User: A lone tyrosine sits among four arginines on the patch of TrpR YerC/YecD, an Oscillospiraceae protein, where a small helical binder is modelled to dock. Here are the two chains, each numbered from its first residue.
Target, TrpR YerC/YecD: MIDRIKDSNTDKLAAGIVCIRTVEEAYRFLSDLCTISEITEMSKRLTAAEMLREGNTYNEIAEKTHLSTATITRVNRALRYGSDGYSMVLDRIGK
Starting binder, 84 residues: SPKVRDLFEMFEIEVREAAEEGDEREIEDIAYDYVIHIEKVDGNGSLSLEEILREQARIVYRLVGDAEFVRRLFRRVRRRLAAQ

Predicted complex (target, then binder):
């Protein structure tokens, strides 16, 4: 999957993310890059990943986040069979 | 393999919502992505590409009931995979 998304533009985006040092800098970049709806959606997916790791059901996650079953399944697929990006971040922020 | 079976089940869940919304492009994107996910998990290569696509086609047909749609859809998925 990573090889299929890599190009000079996506490498630049990844480099931009890597140079963020603080929560304030992350908010500045996300708010310039994304709409409010896009940020909200990404935050809900991270919450779903956290809840899946805690053993919550799809129904509990849908109720909390208002994400569709398909979106929760996509998050679960990434947790179980992805590149460990959710787990890496959640571990580092103490979740 | 339990991991491969799990991925086919997840595929069906995602496709069901896209099919209910009539979103053909989303179904194609989901199918393309899941070939890559299944191939990664199936490290020993126990399933050929054609076996993966055939099982996906069976699942989509069960949800949509339109053989011509399924044939067109998987022709496009094959084309995208080959363009790698």
């Amino acid at each position: 999957m990573i090889d299929r998304i890599k190009d000079s533009n996506t490498d630049k985006l990844a480099a931009g993310i890597v140079c963020i040092r603080t929560v304030e800098e992350a908010y500045r970049f996300l708010s310039d890059l994304c709409t409010i709806s896009e940020i909200t959606e990404m935050s809900k997916r991270l919450t779903a990943a956290e809840m899946l790791r805690e053993g919550n059901t799809y129904n509990e996650i849908a109720e909390k986040t208002h994400l569709s079953t398909a979106t929760i399944t996509r998050v679960n697929r990434a947790l179980r069979y992805g590149s460990d990006g959710y787990s890496m971040v959640l571990d580092r922020i103490g979740k | 393999s339990p991991k491969v079976r799990d991925l086919f089940e997840m595929f069906e869940i995602e496709v069901r919502e896209a099919a209910e919304e009539g979103d053909e492009r989303e179904i194609e994107d989901i199918a393309y992505d899941y070939v890559i996910h299944i191939e990664k998990v199936d490290g020993n290569g126990s399933l050929s590409l054609e076996e993966i696509l055939r099982e996906q086609a069976r699942i989509v047909y069960r949800l949509v009931g339109d053989a011509e749609f399924v044939r067109r859809l998987f022709r496009r998925v094959r084309r995208r995979l080959a363009a790698q």
What holds them together?

Advisor: The tyrosine is the target's Tyr81, and its neighbours are Arg4, Arg74, Arg77 and Arg80. In the starting model, the binder's helix 1 lays Leu7 and Met10 against Tyr81, while Asp6 hydrogen-bonds to it and forms a salt bridge with Arg80. Helix 2 adds contacts to Met1, Arg4 and Arg77. The structures are computed, and so is every verdict on whether a mutation helps, hurts or leaves binding unchanged; nothing here is measured. Each mutant is compared with the parent, meaning the best design so far.

User: Take I13F+I30W. Ile13, on helix 1, rests against the target's Thr69 and Thr73. Ile30, on helix 2, only grazes Arg74. What do two aromatic rings do there?

Advisor: The mutant underperforms by a wide margin in silico, so the parent stays as it was. The model finds no reliable placement for it, which leaves no new contacts to read. Both side chains grow considerably, and a likely reason is that one or both are too bulky for the space, though the pair can't say which.

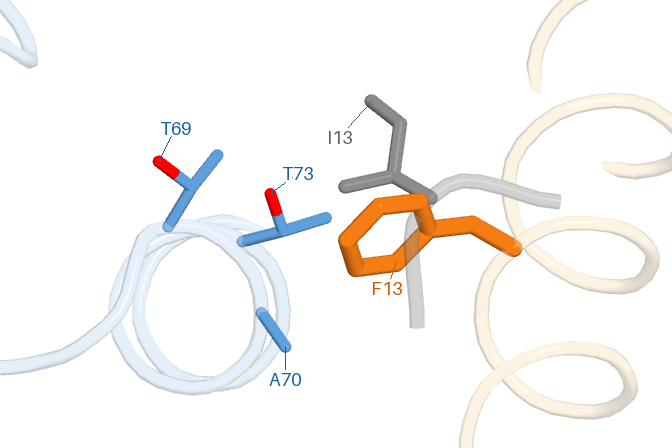
Close-up of I13F, with the binder's old side chain in gray, the new one in orange, and the target's Thr69, Ala70 and Thr73 in blue. Each close-up shows one of several predicted models, with close polar atoms joined by dashes; the text counts only contacts that most of the models share.

User: Next, K3P+Y34N. Lys3, early in helix 1, lies against the target's Tyr81, and Tyr34, on helix 2, lies against Arg77. What happens when both change?

Advisor: Computed binding goes up, and both mutations carry forward into a new parent. Pro3 still rests against Tyr81, while Asn34 merely grazes Arg77. Elsewhere, the binder's Glu14 now forms a salt bridge with Arg77, and the backbone of Leu81 hydrogen-bonds to Arg4; Glu17 loses its contact with Ala70. Removing lysine's positive charge from an arginine-rich surface may help, but the two mutations aren't separated.

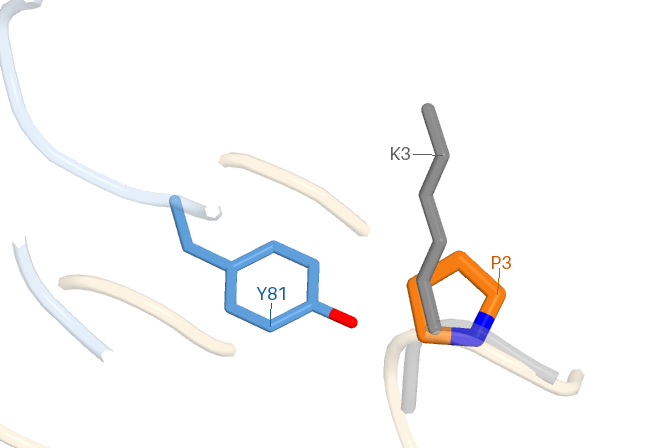
Close-up of K3P beside the target's Tyr81.

User: What about Q84E? Gln84 is in the loop at the binder's very end, against the target's Arg4.

Advisor: The mutant roughly ties with the parent in silico and isn't carried forward. Glu84 does form a salt bridge with Arg4, as opposite charges should. Why that brings no predicted gain isn't visible in the contacts.

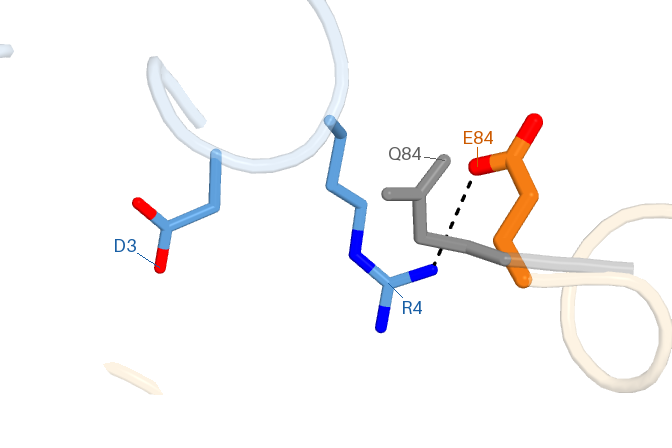
Close-up of Q84E, with the target's Asp3 and Arg4.

User: And L81V? Leu81, on helix 4, reaches the target's Arg4 through a backbone hydrogen bond.

Advisor: Predicted binding holds steady, and the parent is kept. Val81 makes the same backbone hydrogen bond to Arg4. Since the side chain isn't what makes this bond, trimming it probably matters little.

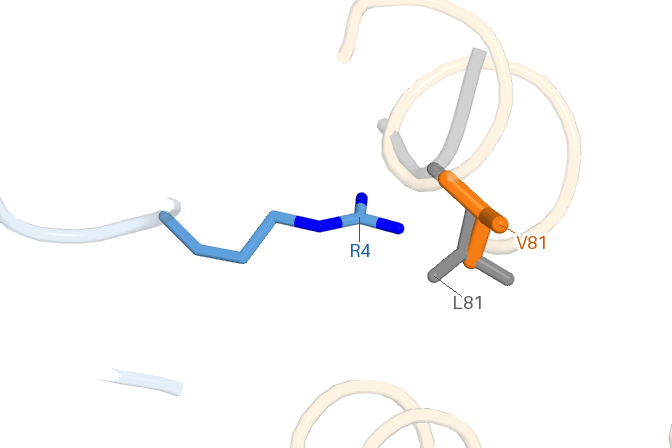
Close-up of L81V beside the target's Arg4.

User: Consider E14Q+Q84I. Glu14, in the middle of helix 1, touches the target's Thr73 and Arg74 and pairs with Arg77 in a salt bridge. Gln84 lies against Arg4.

Advisor: Computed binding drops sharply, and the parent stands. No trustworthy pose emerges, so the new contacts are unknown. Glutamine is close to glutamate in size but carries no charge, so the lost attraction to the arginines is a plausible cause. Q84I could also contribute.

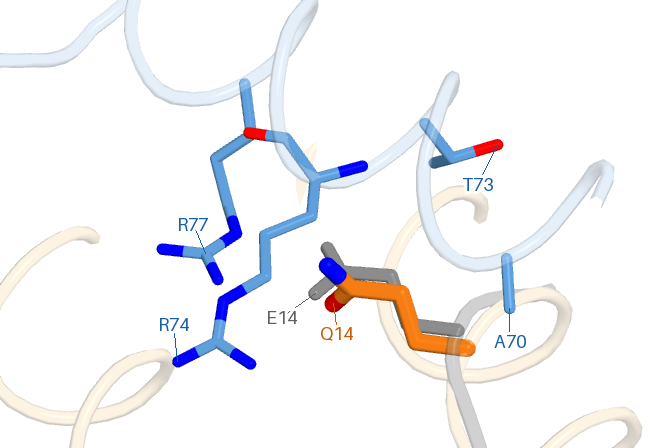
Close-up of E14Q laid onto the parent's pose, with the target's Ala70, Thr73, Arg74 and Arg77.

User: Now E14Q with a different partner: E14Q+E39Q. Glu14 has the same contacts as before, and Glu39, on helix 2, just brushes the target's Arg4.

Advisor: This mutant also falls far behind the parent in silico and is dropped. Again the model can't place it reliably. Two negative charges vanish near arginines, which may weaken the attraction. E14Q is common to both of these mutants, which raises suspicion about it without isolating it.

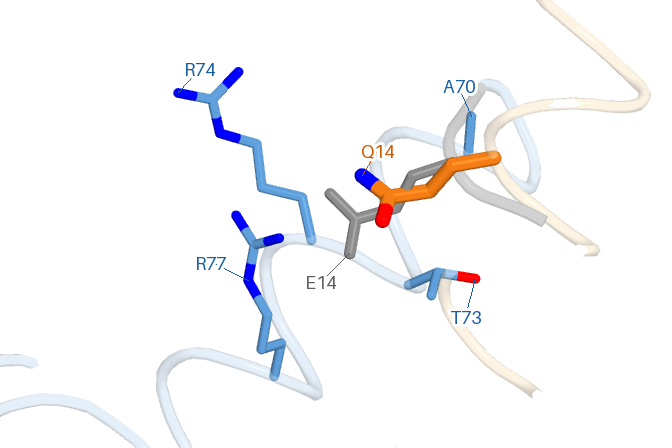
Close-up of E14Q from the pair with E39Q, showing the target's Ala70, Thr73, Arg74 and Arg77.

User: How does D33Y fare? Asp33, on helix 2, touches the target's Met1 and forms a salt bridge with Arg74.

Advisor: It comes out level with the parent in the predictions, so the parent remains. Tyr33 only skims Ile5 and Arg77, and the salt bridge is gone, as is the Leu81 backbone bond to Arg4. In exchange, the binder's Asn34 hydrogen-bonds to Arg77 and rests against it, and Glu17 meets Ala70. Those gains may offset the losses.

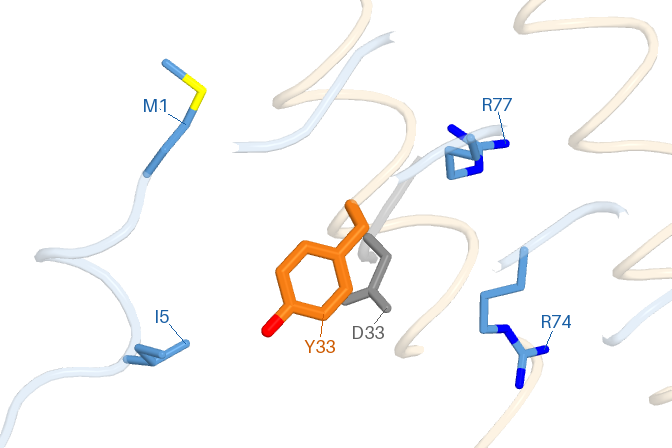
Close-up of D33Y, with the target's Met1, Ile5, Arg74 and Arg77.

User: Then Y32H+L81T. Tyr32, on helix 2, lightly touches the target's Arg4, and the backbone of Leu81 hydrogen-bonds to that same arginine.

Advisor: No real change in computed binding, and neither mutation is kept. His32 has no lasting contact with the target, and Thr81 only grazes Arg4. The binder's Glu39 picks up a salt bridge with Arg4, while Asp33 leaves Met1. The new charge pair may make up for the weakened contacts at Arg4.

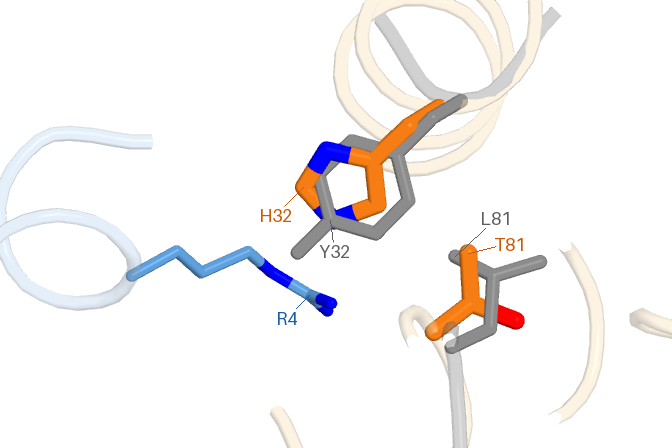
Close-up of Y32H and L81T around the target's Arg4.

User: Try E17Q+L81E. Glu17, on helix 1, makes slight contact with the target's Ser68 and Ala70; Leu81 has its backbone bond to Arg4.

Advisor: The mutant performs about as well as the parent in silico, and the parent is retained. Gln17 still skims Ser68. Glu81 forms a salt bridge with Arg4, and so does the binder's Glu39. Extra negative charge suits an arginine, yet here it yields no predicted advantage, and the contacts don't show why.

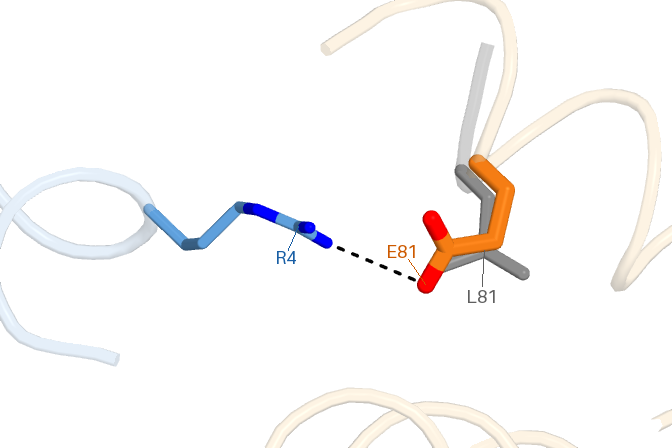
Close-up of L81E beside the target's Arg4.

User: What does D6G do? Asp6, on helix 1, forms a salt bridge with the target's Arg80, and it both hydrogen-bonds to Tyr81 and lies against it.

Advisor: Computed binding goes down plainly, so Asp6 stays. Gly6 has no steady contact with the target. Pro3 also loses Tyr81, and the Leu81 backbone loses Arg4. Glycine has no side chain to replace the aspartate's charge and polar contacts, which probably explains much of the loss. This mutation is made alone, so the result belongs to position 6.

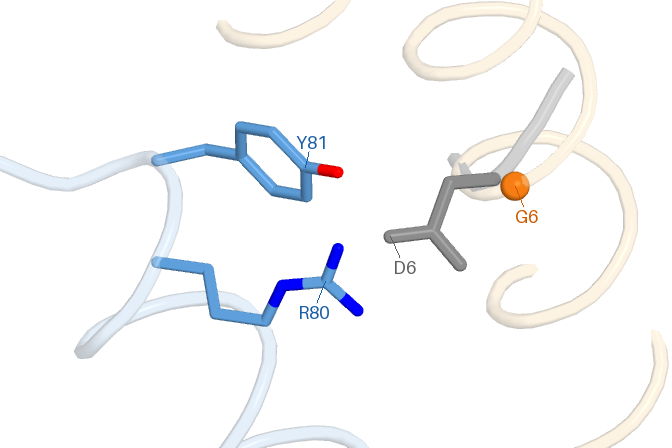
Close-up of D6G, with the target's Arg80 and Tyr81.

User: Next is Y32N+E39L. Both residues are on helix 2, and both make only glancing contact with the target's Arg4.

Advisor: The mutant outperforms the parent in silico, and both mutations carry forward. Neither Asn32 nor Leu39 has a steady contact with the target. The visible gains are elsewhere: the binder's Asn34 now hydrogen-bonds to Arg77 and rests against it, and Glu17 meets Ala70, though Asp33 leaves Met1. The benefit may therefore be indirect, and it can't be assigned to either mutation.

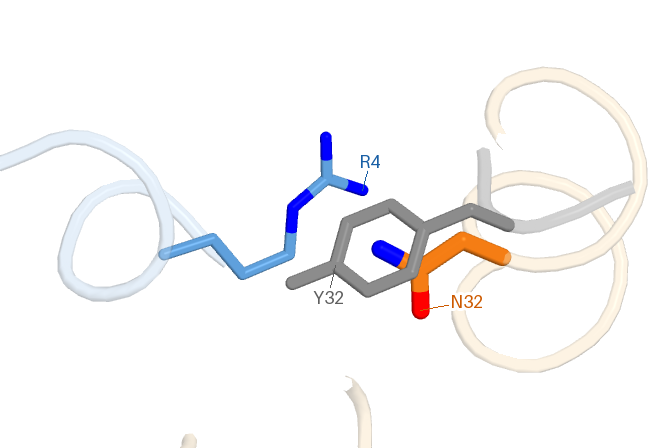
Close-up of Y32N near the target's Arg4.

User: On this parent, P3L+E14K. Pro3 lightly touches the target's Tyr81; Glu14 touches Thr73 and Arg74 and has its salt bridge with Arg77.

Advisor: Predicted binding falls steeply, and the parent is unchanged. The model offers no dependable pose. Lysine reverses the charge at position 14, so repulsion from Arg74 and Arg77 is a reasonable suspect, although P3L is present too.

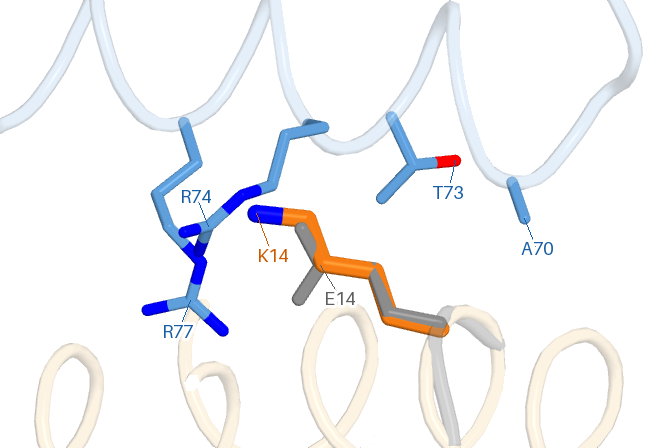
Close-up of E14K laid onto the parent's pose, with the target's Ala70, Thr73, Arg74 and Arg77.

User: And I13T+D33E? Ile13 rests against the target's Thr69 and Thr73, while Asp33 now forms salt bridges with Arg4 and Arg74.

Advisor: The two designs are nearly indistinguishable in silico, so the parent is kept. Thr13 holds on to Thr73 but not Thr69. Glu33 keeps the salt bridge with Arg74, loses the one with Arg4, and touches Met1. Preserving the negative charge at position 33 may help the mutant hold its ground.

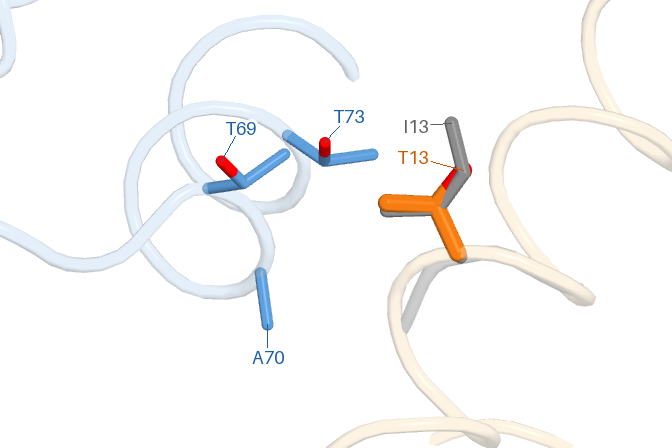
Close-up of I13T, with the target's Thr69, Ala70 and Thr73.

User: Look at L7M+D33G. Leu7, on helix 1, lies against the target's Arg77 and Tyr81; Asp33 bridges Arg4 and Arg74.

Advisor: It underperforms heavily in silico, and the parent holds. There's no reliable pose to compare. Glycine removes the charged side chain facing two arginines, which may hurt, but the change at Leu7 could matter as much.

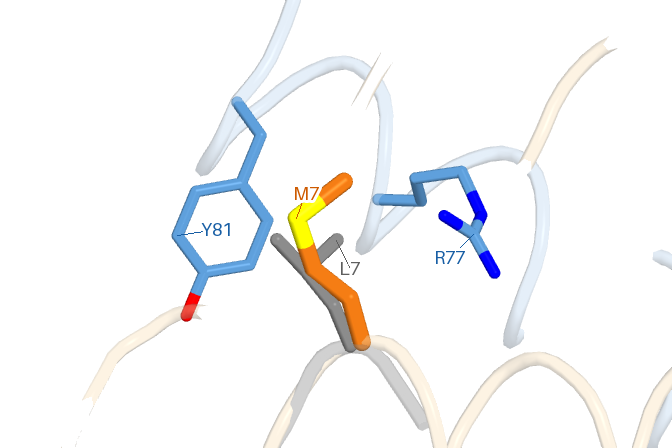
Close-up of L7M, with the target's Arg77 and Tyr81.

User: F11N+I36T, then. Phe11, on helix 1, scarcely meets the target's Arg77, whereas Ile36, on helix 2, rests against Met1 and Arg4.

Advisor: Computed binding goes far down, and neither mutation is kept. The mutant's placement is too uncertain to interpret. Both changes swap a greasy side chain for a smaller, polar one, so lost hydrophobic packing is a likely factor, at one site or both.

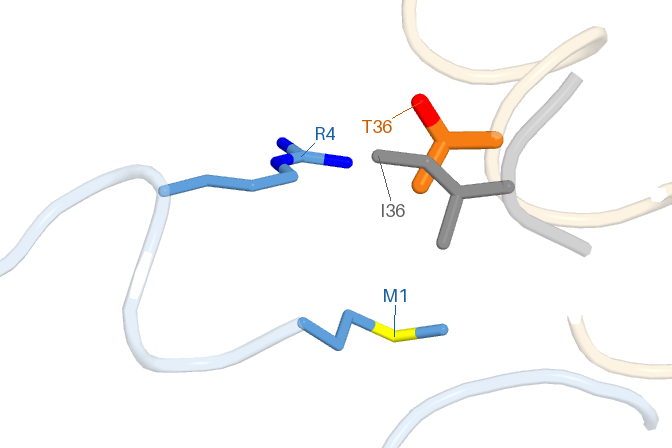
Close-up of I36T laid onto the parent's pose, with the target's Met1 and Arg4.

User: What if the same two positions as in L7M+D33G take large rings, as L7W+D33F? Leu7 still touches Arg77 and Tyr81, and Asp33 still bridges Arg4 and Arg74.

Advisor: The mutant lands far below the parent in the predictions and is set aside. Once more, no pose can be trusted. Tryptophan is much larger than leucine and may not fit at position 7. D33F also removes a charge, but D33Y did so on an earlier parent without a predicted penalty, so the blame remains unsettled.

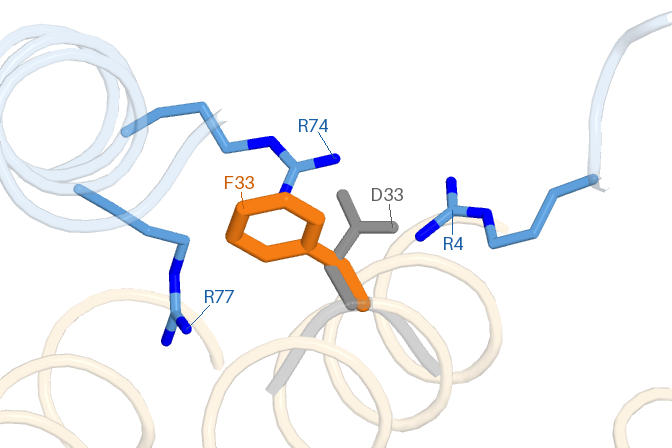
Close-up of D33F laid onto the parent's pose, with the target's Arg4, Arg74 and Arg77.

User: Now M10F+N34M. Met10, on helix 1, touches the target's Thr73, Asn76, Arg77, Arg80 and Tyr81. Asn34 hydrogen-bonds to Arg77 and rests against it.

Advisor: A large drop in computed binding, so the parent survives. This time the pose is readable. Phe10 keeps all those neighbours except Arg80, and Met34 still touches Arg77 but without the hydrogen bond. The binder's Gln84 gains a hydrogen bond to Arg4, while Glu17 loses Ala70 and His37 loses Tyr81. Trading a polar side chain for a greasy one at Arg77 may be part of the cost; the pair doesn't isolate it.

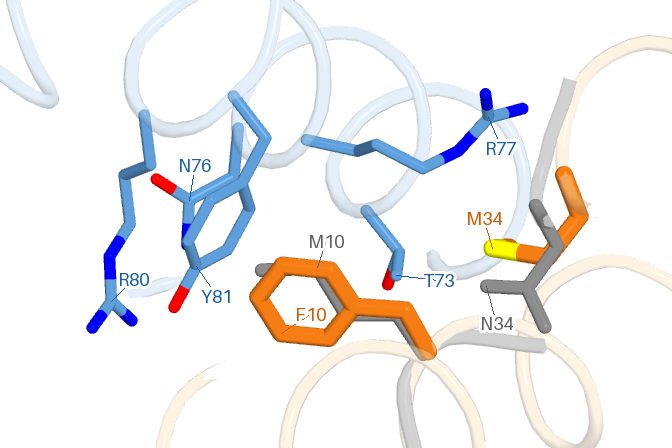
Close-up of M10F and N34M, with the target's Thr73, Asn76, Arg77, Arg80 and Tyr81.

User: And I36Y on its own? Ile36 rests against the target's Met1 and Arg4.

Advisor: Computed binding goes up, and I36Y joins the parent. Tyr36 keeps both neighbours and adds a hydrogen bond from its side chain to the backbone of Met1. Tyrosine combines a broad ring with a polar hydroxyl, which probably accounts for the gain. With no second mutation, the credit is position 36's.

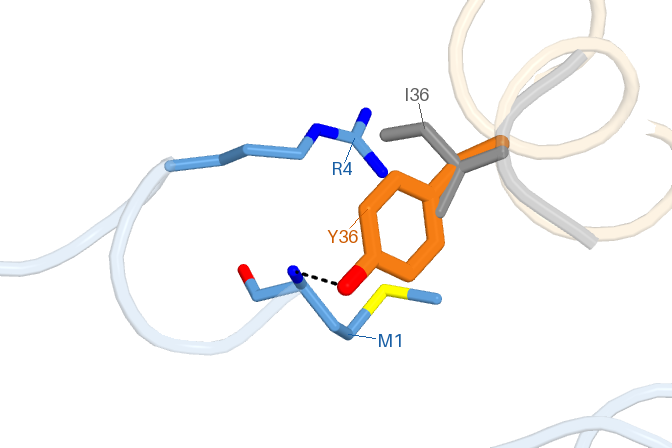
Close-up of I36Y, with the target's Met1 and Arg4.

User: What about H37M+L63A? His37, on helix 2, touches the target's Met1, Arg77 and Tyr81 and hydrogen-bonds to Arg77. Leu63, on helix 3, has no steady contact with the target.

Advisor: The mutant trails the parent by a wide margin in silico, and the parent stands. Met37 keeps only its contact with Arg77, without the hydrogen bond. Ala63 still has no target contact. Pro3 gains Tyr81, but Glu14 loses a hydrogen bond to the backbone of Arg74, Asp33 its salt bridge with Arg74, and Asn34 its hydrogen bond to Arg77. Losing histidine's polar contact may contribute, though L63A could also disturb the binder itself.

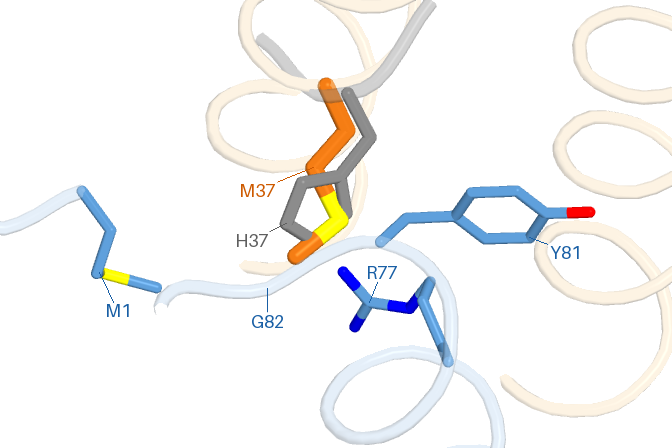
Close-up of H37M, with the target's Met1, Arg77, Tyr81 and Gly82.

User: Which design finishes on top, then?

Advisor: The parent carrying K3P+Y34N, Y32N+E39L and I36Y. It is predicted to be far better than the starting binder, with a confidently modelled interface.
Final binder: SPPVRDLFEMFEIEVREAAEEGDEREIEDIANDNVYHILKVDGNGSLSLEEILREQARIVYRLVGDAEFVRRLFRRVRRRLAAQ

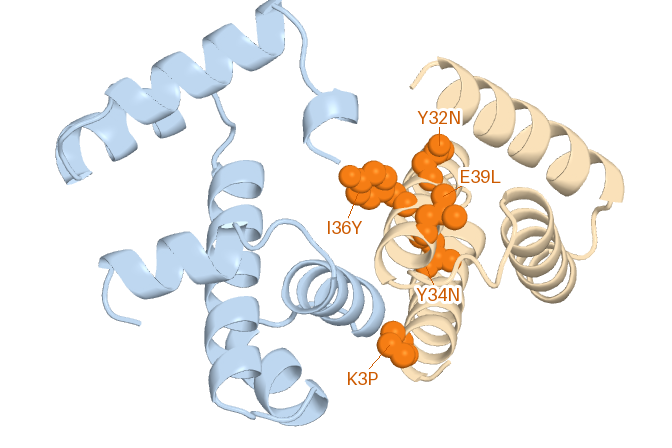
The whole final complex, with the target in pale blue, the binder in pale orange, and the side chains that differ from the start as orange spheres.

User: So what does this target want from a binder?

Advisor: The predictions favor negative charge facing the arginines, with fitted hydrophobic contacts around Tyr81. Asp6 is the clearest case for an acid, since D6G alone lowers computed binding. Glu14 looks just as important: all three mutants that replace it fall far behind, though each carries a second mutation. At position 33 an acid makes good salt bridges, but tyrosine is tolerated, so charge there seems useful rather than essential.

Leu7 and Met10 are best left as medium-sized hydrophobic residues; every mutant changing them does much worse, always with a partner mutation. Position 13 accepts threonine in one pair, while phenylalanine appears only in a pair that fails badly, so extra bulk is a risk there. Position 36 favors tyrosine, which both covers Met1 and Arg4 and offers a polar group. Near Arg77, polar Asn34 and His37 look worth keeping, with the same doubt about paired mutations.

The edge around Arg4 is forgiving: changes at position 81, and Q84E alone, leave predicted binding about level, so an added salt bridge there is no guarantee of improvement. What to avoid, then, is stripping away Asp6, neutralizing or reversing Glu14, and forcing large rings into helix 1.